# A nanobody against a MoaD/ThiS family protein from Hellea

A phenylalanine stood on a loop of the target, a MoaD/ThiS family protein from Hellea, beside a methionine and near a second, largely nonpolar stretch. This patch was the site addressed by a nanobody of 124 residues. All structures and binding effects described here were computed, and none was measured in a laboratory.

Target sequence: MITILFFGNLGDIFPTMEISLPPSVITIEDLTLWLSENMFISEKTLLKKGNRISINKNIITGNVSLKDGDEIAFMSPLSGG

Starting nanobody: QVQLQESGGGLVQAGESLRLSCAASGGTFTIAYMGWFRQAPGKEREFVASINSNGRTAYAMDFVKGRFTISRDNSKNTLYLQMNSLKPEDTAVYYCAAVVSYDVPGRRIYRGYWGQGTQVTVSS

The two are predicted to dock like this:
């Protein structure tokens, strides 16, 4: 079971989700593909320039492995205002 | 299983309006969010608009904002897209999509569903 959170403009659209981690989803790149195929959240939207990803409140770069209990956040930059 | 049925497509002249509908049925579920996508010939399917369970909306690109309005009727589990001032470049198959949640013991499960699509053709 993993938790997926969305902040900024992404959070205006998509709710916090708890999902059972499929056996084929091992890394963050696998997760983004799975979300595009199953939750209609395109990789283009998730990985737009300036967006950041955290796992368990730590900002990540690269293709990091996932495990049961992970909290993954997708964060778009907030516009001024 | 959840089924999504689009309606309201057709052939219209530029400057006219259409209202698309998408009815969700197929048991007991809660809609987490719904949206409209479109696919023009030779192009990839693209996001048009979405609305979540709290009524918050998002629209693709500024050029559709102001001409298109997404709304929903929770009593009928029905999503709408009001399309005004239609242009030939709006010609596409329009798809309804929904992510629903199911409560099971100890957790909430999410599933995504597509509709079959409805053709919108705008002639000049």
């Amino acid at each position: 079971m993993i938790t997926i959170l969305f902040f900024g403009n992404l959070g205006d659209i998509f709710p916090t989700m708890e999902i059972s981690l499929p056996p084929s989803v091992i890394t963050i790149e696998d997760l983004t593909l799975w979300l595009s195929e199953n939750m209609f959240i395109s990789e283009k939207t998730l990985l737009k320039k300036g967006n950041r990803i955290s796992i368990n409140k730590n900002i990540i770069t690269g293709n990091v492995s996932l495990k049961d209990g992970d909290e993954i956040a997708f964060m778009s930059p907030l516009s001024g205002g | 299983q959840v089924q999504l049925q689009e309606s309201g497509g057709g052939l219209v002249q530029a400057g006219e309006s259409l209202r698309l509908s998408c009815a969700a049925s197929g048991g007991t579920f809660t809609i987490a969010y719904m949206g409209w996508f479109r696919q023009a010939p030779g192009k990839e399917r693209e996001f048009v608009a979405s609305i979540n369970s709290n009524g918050r909306t998002a629209y693709a690109m500024d050029f559709v904002k102001g001409r298109f309005t997404i709304s929903r009727d929770n009593s009928k589990n029905t999503l709408y897209l009001q399309m005004n001032s239609l242009k030939p470049e709006d010609t596409a198959v329009y798809y309804c999509a929904a992510v629903v949640s199911y409560d099971v013991p100890g957790r909430r499960i999410y599933r995504g569903y597509w509709g079959q699509g409805t053709q919108v053709t705008v002639s000049s």

Numbering is sequential along each chain, without an antibody scheme. In the starting model, the target's Phe40 lay against nanobody residues Phe37, Ala97, Val99 and Trp114, while the CDR1 and CDR2 loops met the target stretch from Asp12 to Met17. Each variant was made from the best design so far and compared with it. Edits always refer to the nanobody.

## Tyr113Phe

Tyr113, in CDR3, grazed target Phe40. Removing its hydroxyl left predicted binding essentially unchanged, and the edit was not kept. Phenylalanine made the same marginal contact, so the hydroxyl appeared to contribute little.

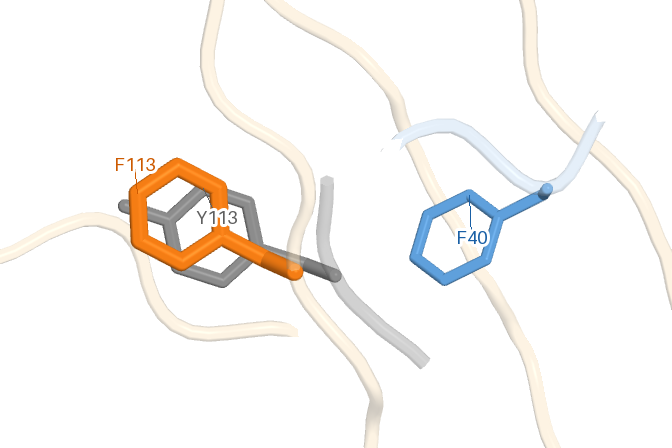
Tyr113Phe beside target Phe40, with the old side chain gray, the new one orange and target residues blue, as in all close-ups. Here and below, any dashes link polar atoms that lie close in one sampled model; the text follows the consensus of the predictions, so the two can differ.

## Arg108Asn and Tyr110Trp

In CDR3, Arg108 brushed target Glu18, while Tyr110 hydrogen-bonded to the backbone of target Thr16 and lay against Met17 and Met39. The double variant ranked worse and could not be docked with confidence. The larger ring or the lost charge might have been responsible.

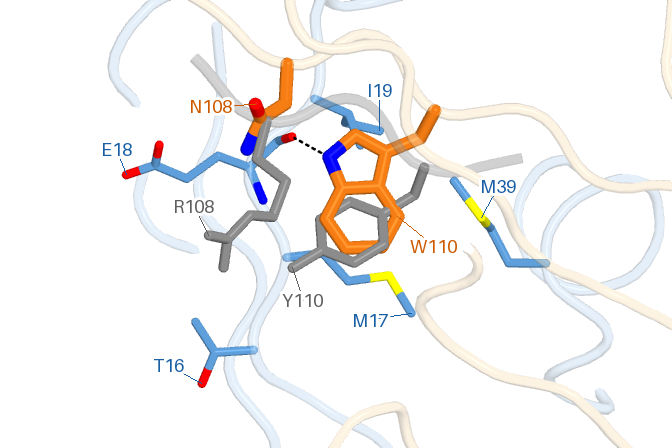
Arg108Asn and Tyr110Trp with target Thr16, Met17, Glu18, Ile19 and Met39.

## Arg107Glu

Arg107, also in CDR3, rested on target Met1. Glutamate reduced predicted binding, leaving no reliable model of the complex. A negative charge may have been unwelcome near this rather acidic target.

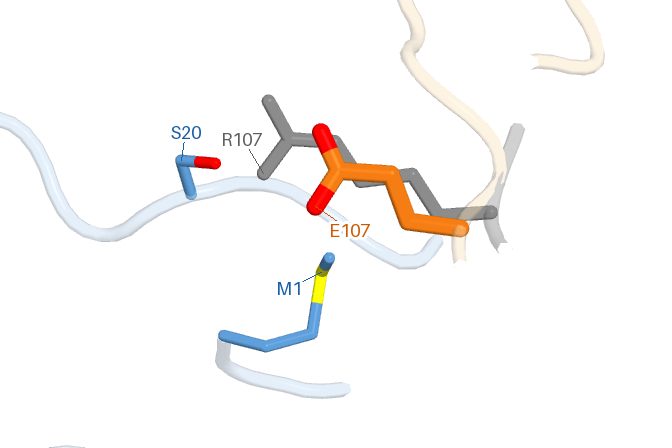
Arg107Glu with target Met1 and Ser20.

## Tyr33Gln

Tyr33, in CDR1, packed against target Phe14, Pro15 and Met17 and hydrogen-bonded to the backbone of Met39. The calculation disfavored glutamine, and the binding orientation became uncertain. A flexible amide probably could not replace a ring that bridged both stretches of the site.

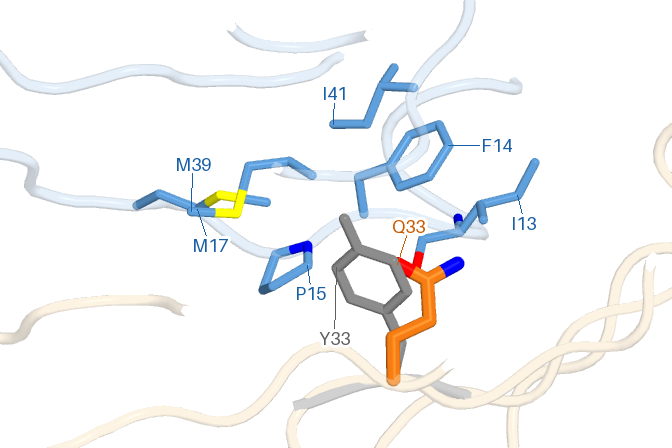
Tyr33Gln, laid onto the earlier design's pose, with target Ile13, Phe14, Pro15, Met17, Met39 and Ile41.

## Asn52Arg

Asn52, in CDR2, lightly touched target Asp12 and Ile13. The arginine variant was predicted to bind more weakly and had no dependable pose. Despite the nearby acid, the long side chain may have lacked room.

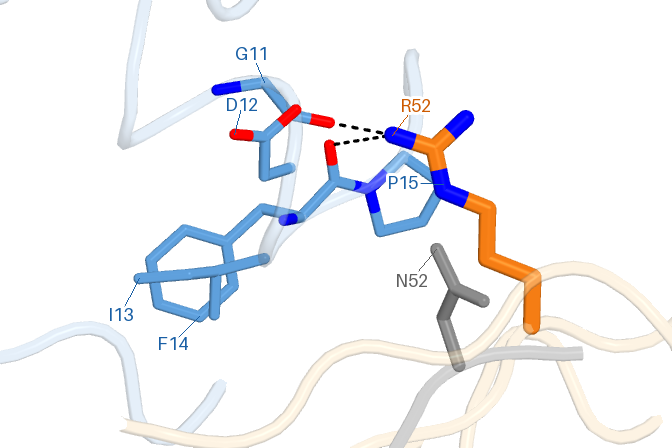
Asn52Arg with target residues Gly11 through Pro15.

## Arg56Ser

Arg56, in CDR2, formed a salt bridge with target Asp12. Serine improved predicted binding, and this variant became the best design so far. Ser56 made no steady contact, but its neighbor Thr57 now packed on Asp12. Exposed salt bridges often yield little once desolvation is paid for, and removing this one may have let the loop settle closer.

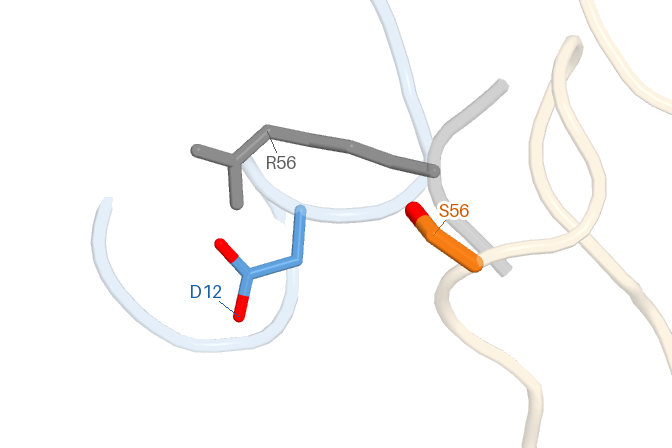
Arg56Ser with target Asp12.

## Thr57Met

Thr57, in CDR2, now lay against target Asp12 and Ile13. Methionine ranked better and was carried forward. It packed only on Asp12, so the contacts did not explain the gain.

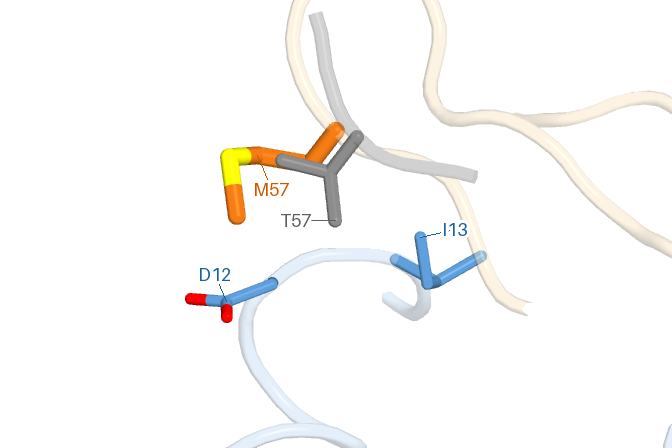
Thr57Met with target Asp12 and Ile13.

## Gly112Glu

Gly112, in CDR3, skirted target Asn38, Met39 and Phe40. Glutamate sharply reduced predicted binding, and no trustworthy pose emerged. It may have forced bulk and charge into a tight space, or disturbed a backbone shape that required glycine.

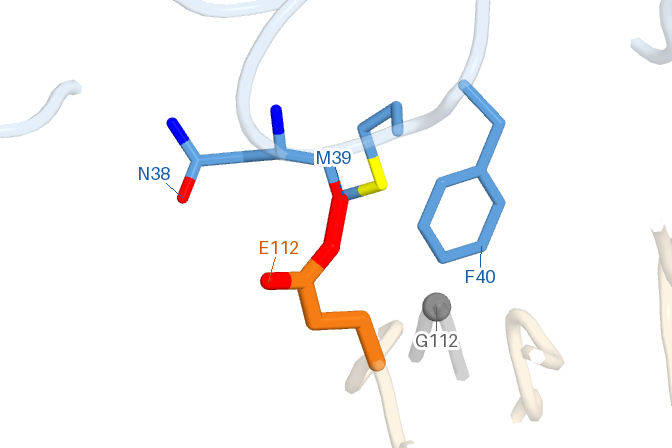
Gly112Glu with target Asn38, Met39 and Phe40.

## Asn52Thr

In the best design so far, Asn52 hydrogen-bonded to the backbone of target Asp12 and packed on Ile13. Threonine ranked far worse, with no convincing placement on the target. Its shorter, branched side chain probably could not reproduce the amide's hydrogen bond.

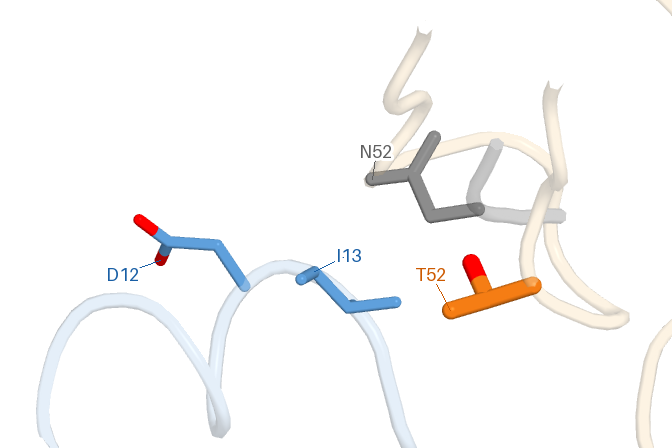
Asn52Thr with target Asp12 and Ile13.

## Ser50His and Ala58Leu

Both small CDR2 residues only just reached the target, Ser50 at Ile13 and Phe14, and Ala58 at Ile13. The double variant was predicted to bind more tightly, and both edits were kept.

His50 packed against target Phe14 and Phe40 and hydrogen-bonded to the Phe40 backbone, while Leu58 covered Ile13 and Phe14. Some packing was lost, that of nanobody Tyr33, Met57 and Met61 on target Met39, Asp12 and Lys44, respectively. Filling space over the nonpolar patch apparently outweighed this, although neither edit was tried alone.

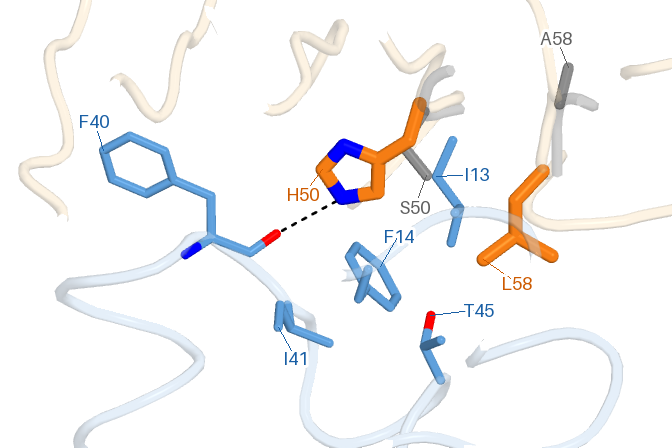
Ser50His and Ala58Leu with target Ile13, Phe14, Phe40, Ile41 and Thr45.

## Tyr33Phe

Tyr33 now touched target Phe14, Pro15, Met17 and Ile41 and still hydrogen-bonded to the Met39 backbone. Phenylalanine was disfavored by the calculation. The ring kept most of its packing but lost the hydrogen bond and Met17, and nanobody Phe47 no longer packed on target Ser42. Together with the glutamine variant, this suggested that both ring and hydroxyl mattered.

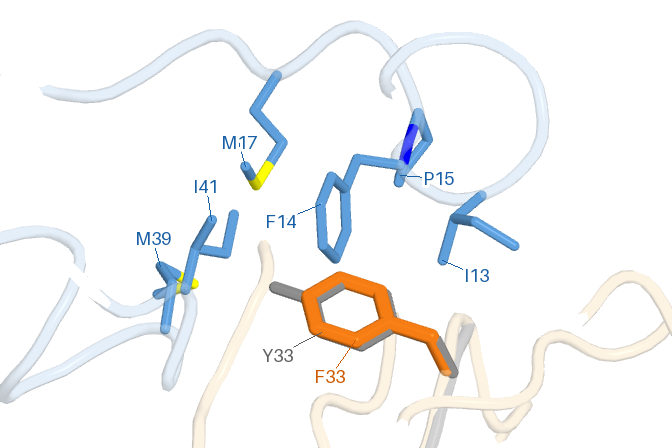
Tyr33Phe with target Ile13, Phe14, Pro15, Met17, Met39 and Ile41.

## Ala32Gly

Ala32, in CDR1, made glancing contact with target Pro15. Predicted binding was reduced with glycine, which had no persistent contact. Losing the methyl group may also have loosened the loop beside Tyr33.

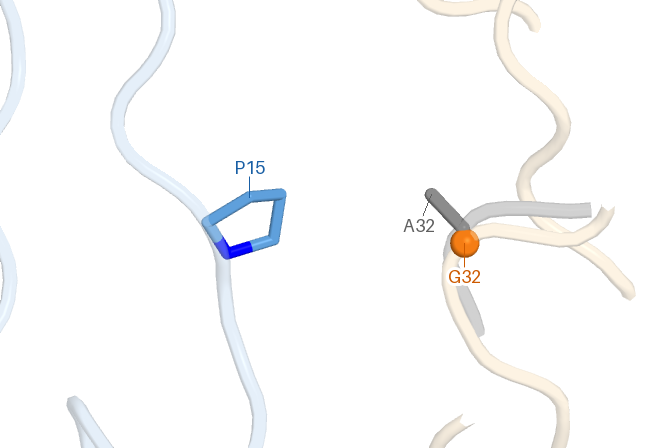
Ala32Gly with target Pro15.

## Ala32Ser and Met57Ile

Ala32 brushed target Pro15, and Met57 by now only grazed Ile13. Editing both left predicted binding about the same, and neither edit was adopted. The new residues kept those light contacts, suggesting tolerance of modest changes, unless opposing effects cancelled.

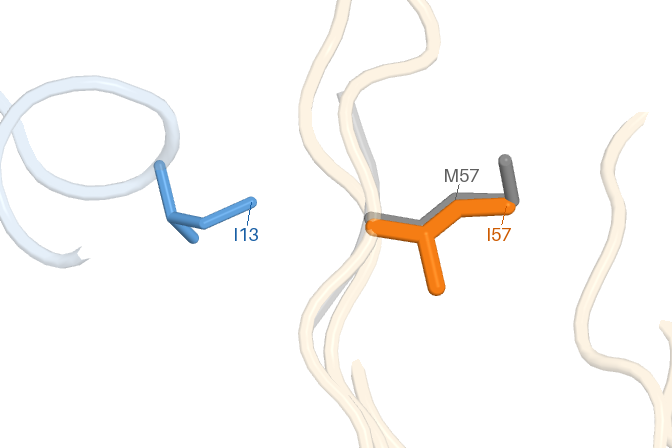
Met57Ile with target Ile13.

## Tyr110Asn

Tyr110 lay across target Pro15, Met17 and Met39. The asparagine variant ranked worse. Asn110 only skimmed these residues and Thr16, probably being too small and polar to cover them.

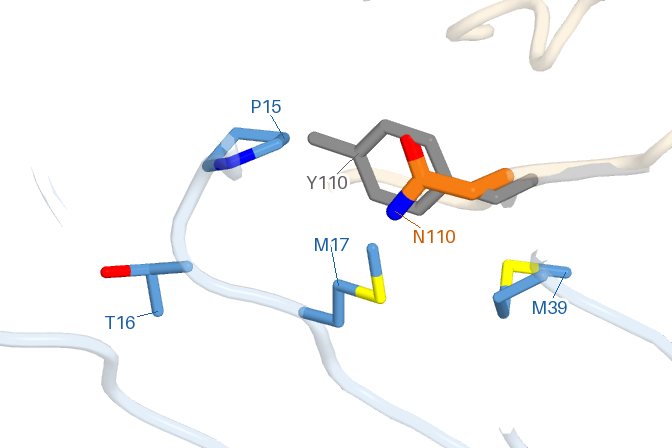
Tyr110Asn with target Pro15, Thr16, Met17 and Met39.

## Ser56Thr

Ser56 sat just within reach of target Asp12 and Ile13. Threonine made no appreciable difference to the ranking, so serine stayed. Thr56 packed on Asp12, but either small, neutral residue seemed adequate.

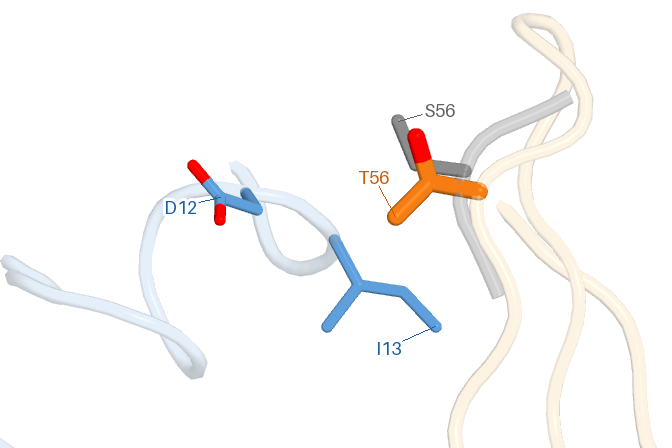
Ser56Thr with target Asp12 and Ile13.

## Tyr110Thr

Tyr110, still resting on target Pro15, Met17 and Met39, was next replaced by threonine. This variant was predicted to bind far more weakly and could not be placed reliably. As with asparagine, the likely cause was loss of the broad aromatic face.

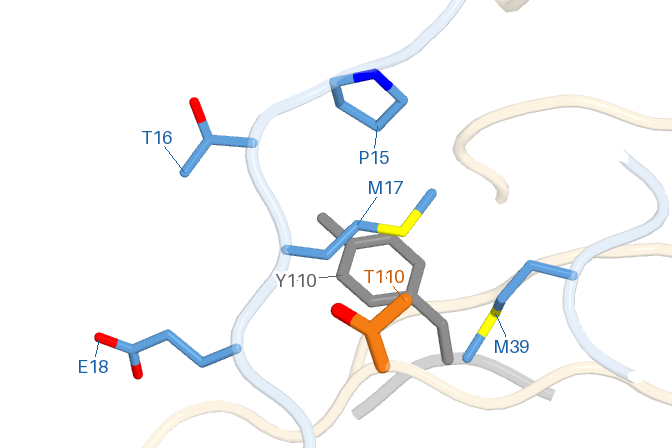
Tyr110Thr with target Pro15, Thr16, Met17, Glu18 and Met39.

## Asn52Val and Tyr113Ile

Asn52 hydrogen-bonded to the backbone of target Asp12 and touched Ile13, while Tyr113 grazed Phe40. The calculation strongly disfavored the pair. Val52 kept the Ile13 contact but lost the hydrogen bond, and Ile113 remained marginal. The result echoed Asn52Thr, although a cost from Ile113 could not be excluded.

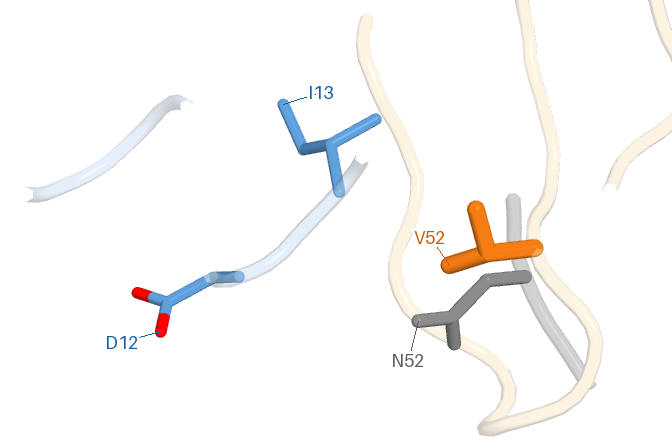
Asn52Val with target Asp12 and Ile13.

## Ala32Phe and Ala98Trp

Ala32 lightly touched target Pro15, as did Ala98, in CDR3, target Phe40. With both enlarged, the variant ranked far worse. Phe32 packed on Pro15, but Trp98 still hardly reached Phe40. Nanobody Phe47, His50 and Tyr110 lost their packing on target Ser42, Phe40 and Pro15, respectively, so one or both rings may have shifted the interface.

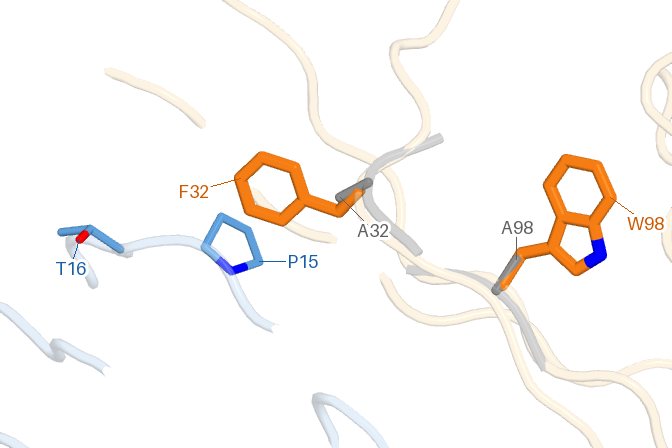
Ala32Phe and Ala98Trp with target Pro15 and Thr16.

## The resulting design

The best design overall carried Ser50His, Arg56Ser, Thr57Met and Ala58Leu, all in CDR2. It ranked far better than the start, and its interface was modelled with confidence.

Final nanobody: QVQLQESGGGLVQAGESLRLSCAASGGTFTIAYMGWFRQAPGKEREFVAHINSNGSMLYAMDFVKGRFTISRDNSKNTLYLQMNSLKPEDTAVYYCAAVVSYDVPGRRIYRGYWGQGTQVTVSS

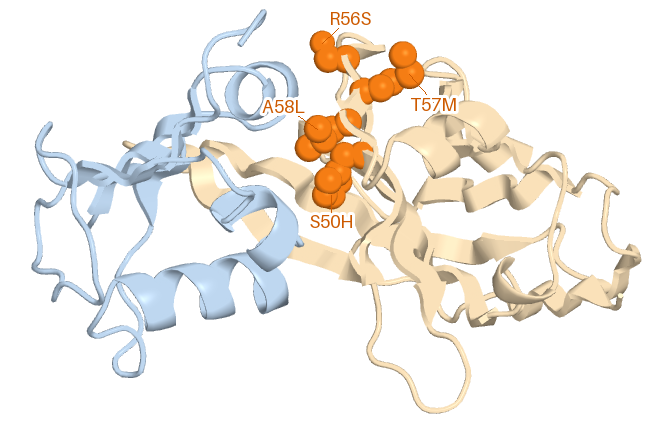
The final complex, with the target pale blue, the nanobody pale orange and side chains that differ from the start as orange spheres.

## What this target wants from a binder

The predictions favored a binder that covered the nonpolar patch and hydrogen-bonded to the target backbone around it. Target Phe40 was enclosed by nanobody Phe37, His50, Ala97, Val99 and Trp114, although only position 50 among these was varied. Histidine there and leucine at 58, favored as a pair, extended the cover over target Ile13 and Phe14.

Tyrosine was preferred at position 33, for its ring and its bond to the target Met39 backbone, and at 110, for its face against target Pro15, Met17 and Met39. Position 52 favored asparagine, which reached the backbone of target Asp12. Position 56 did better with a small, neutral residue than with a salt-bridging arginine, and 57 with methionine than with threonine.

The calculation disfavored glutamate at 107 or 112, small polar residues at 110, glycine at 32, and large rings placed at 32 and 98 together.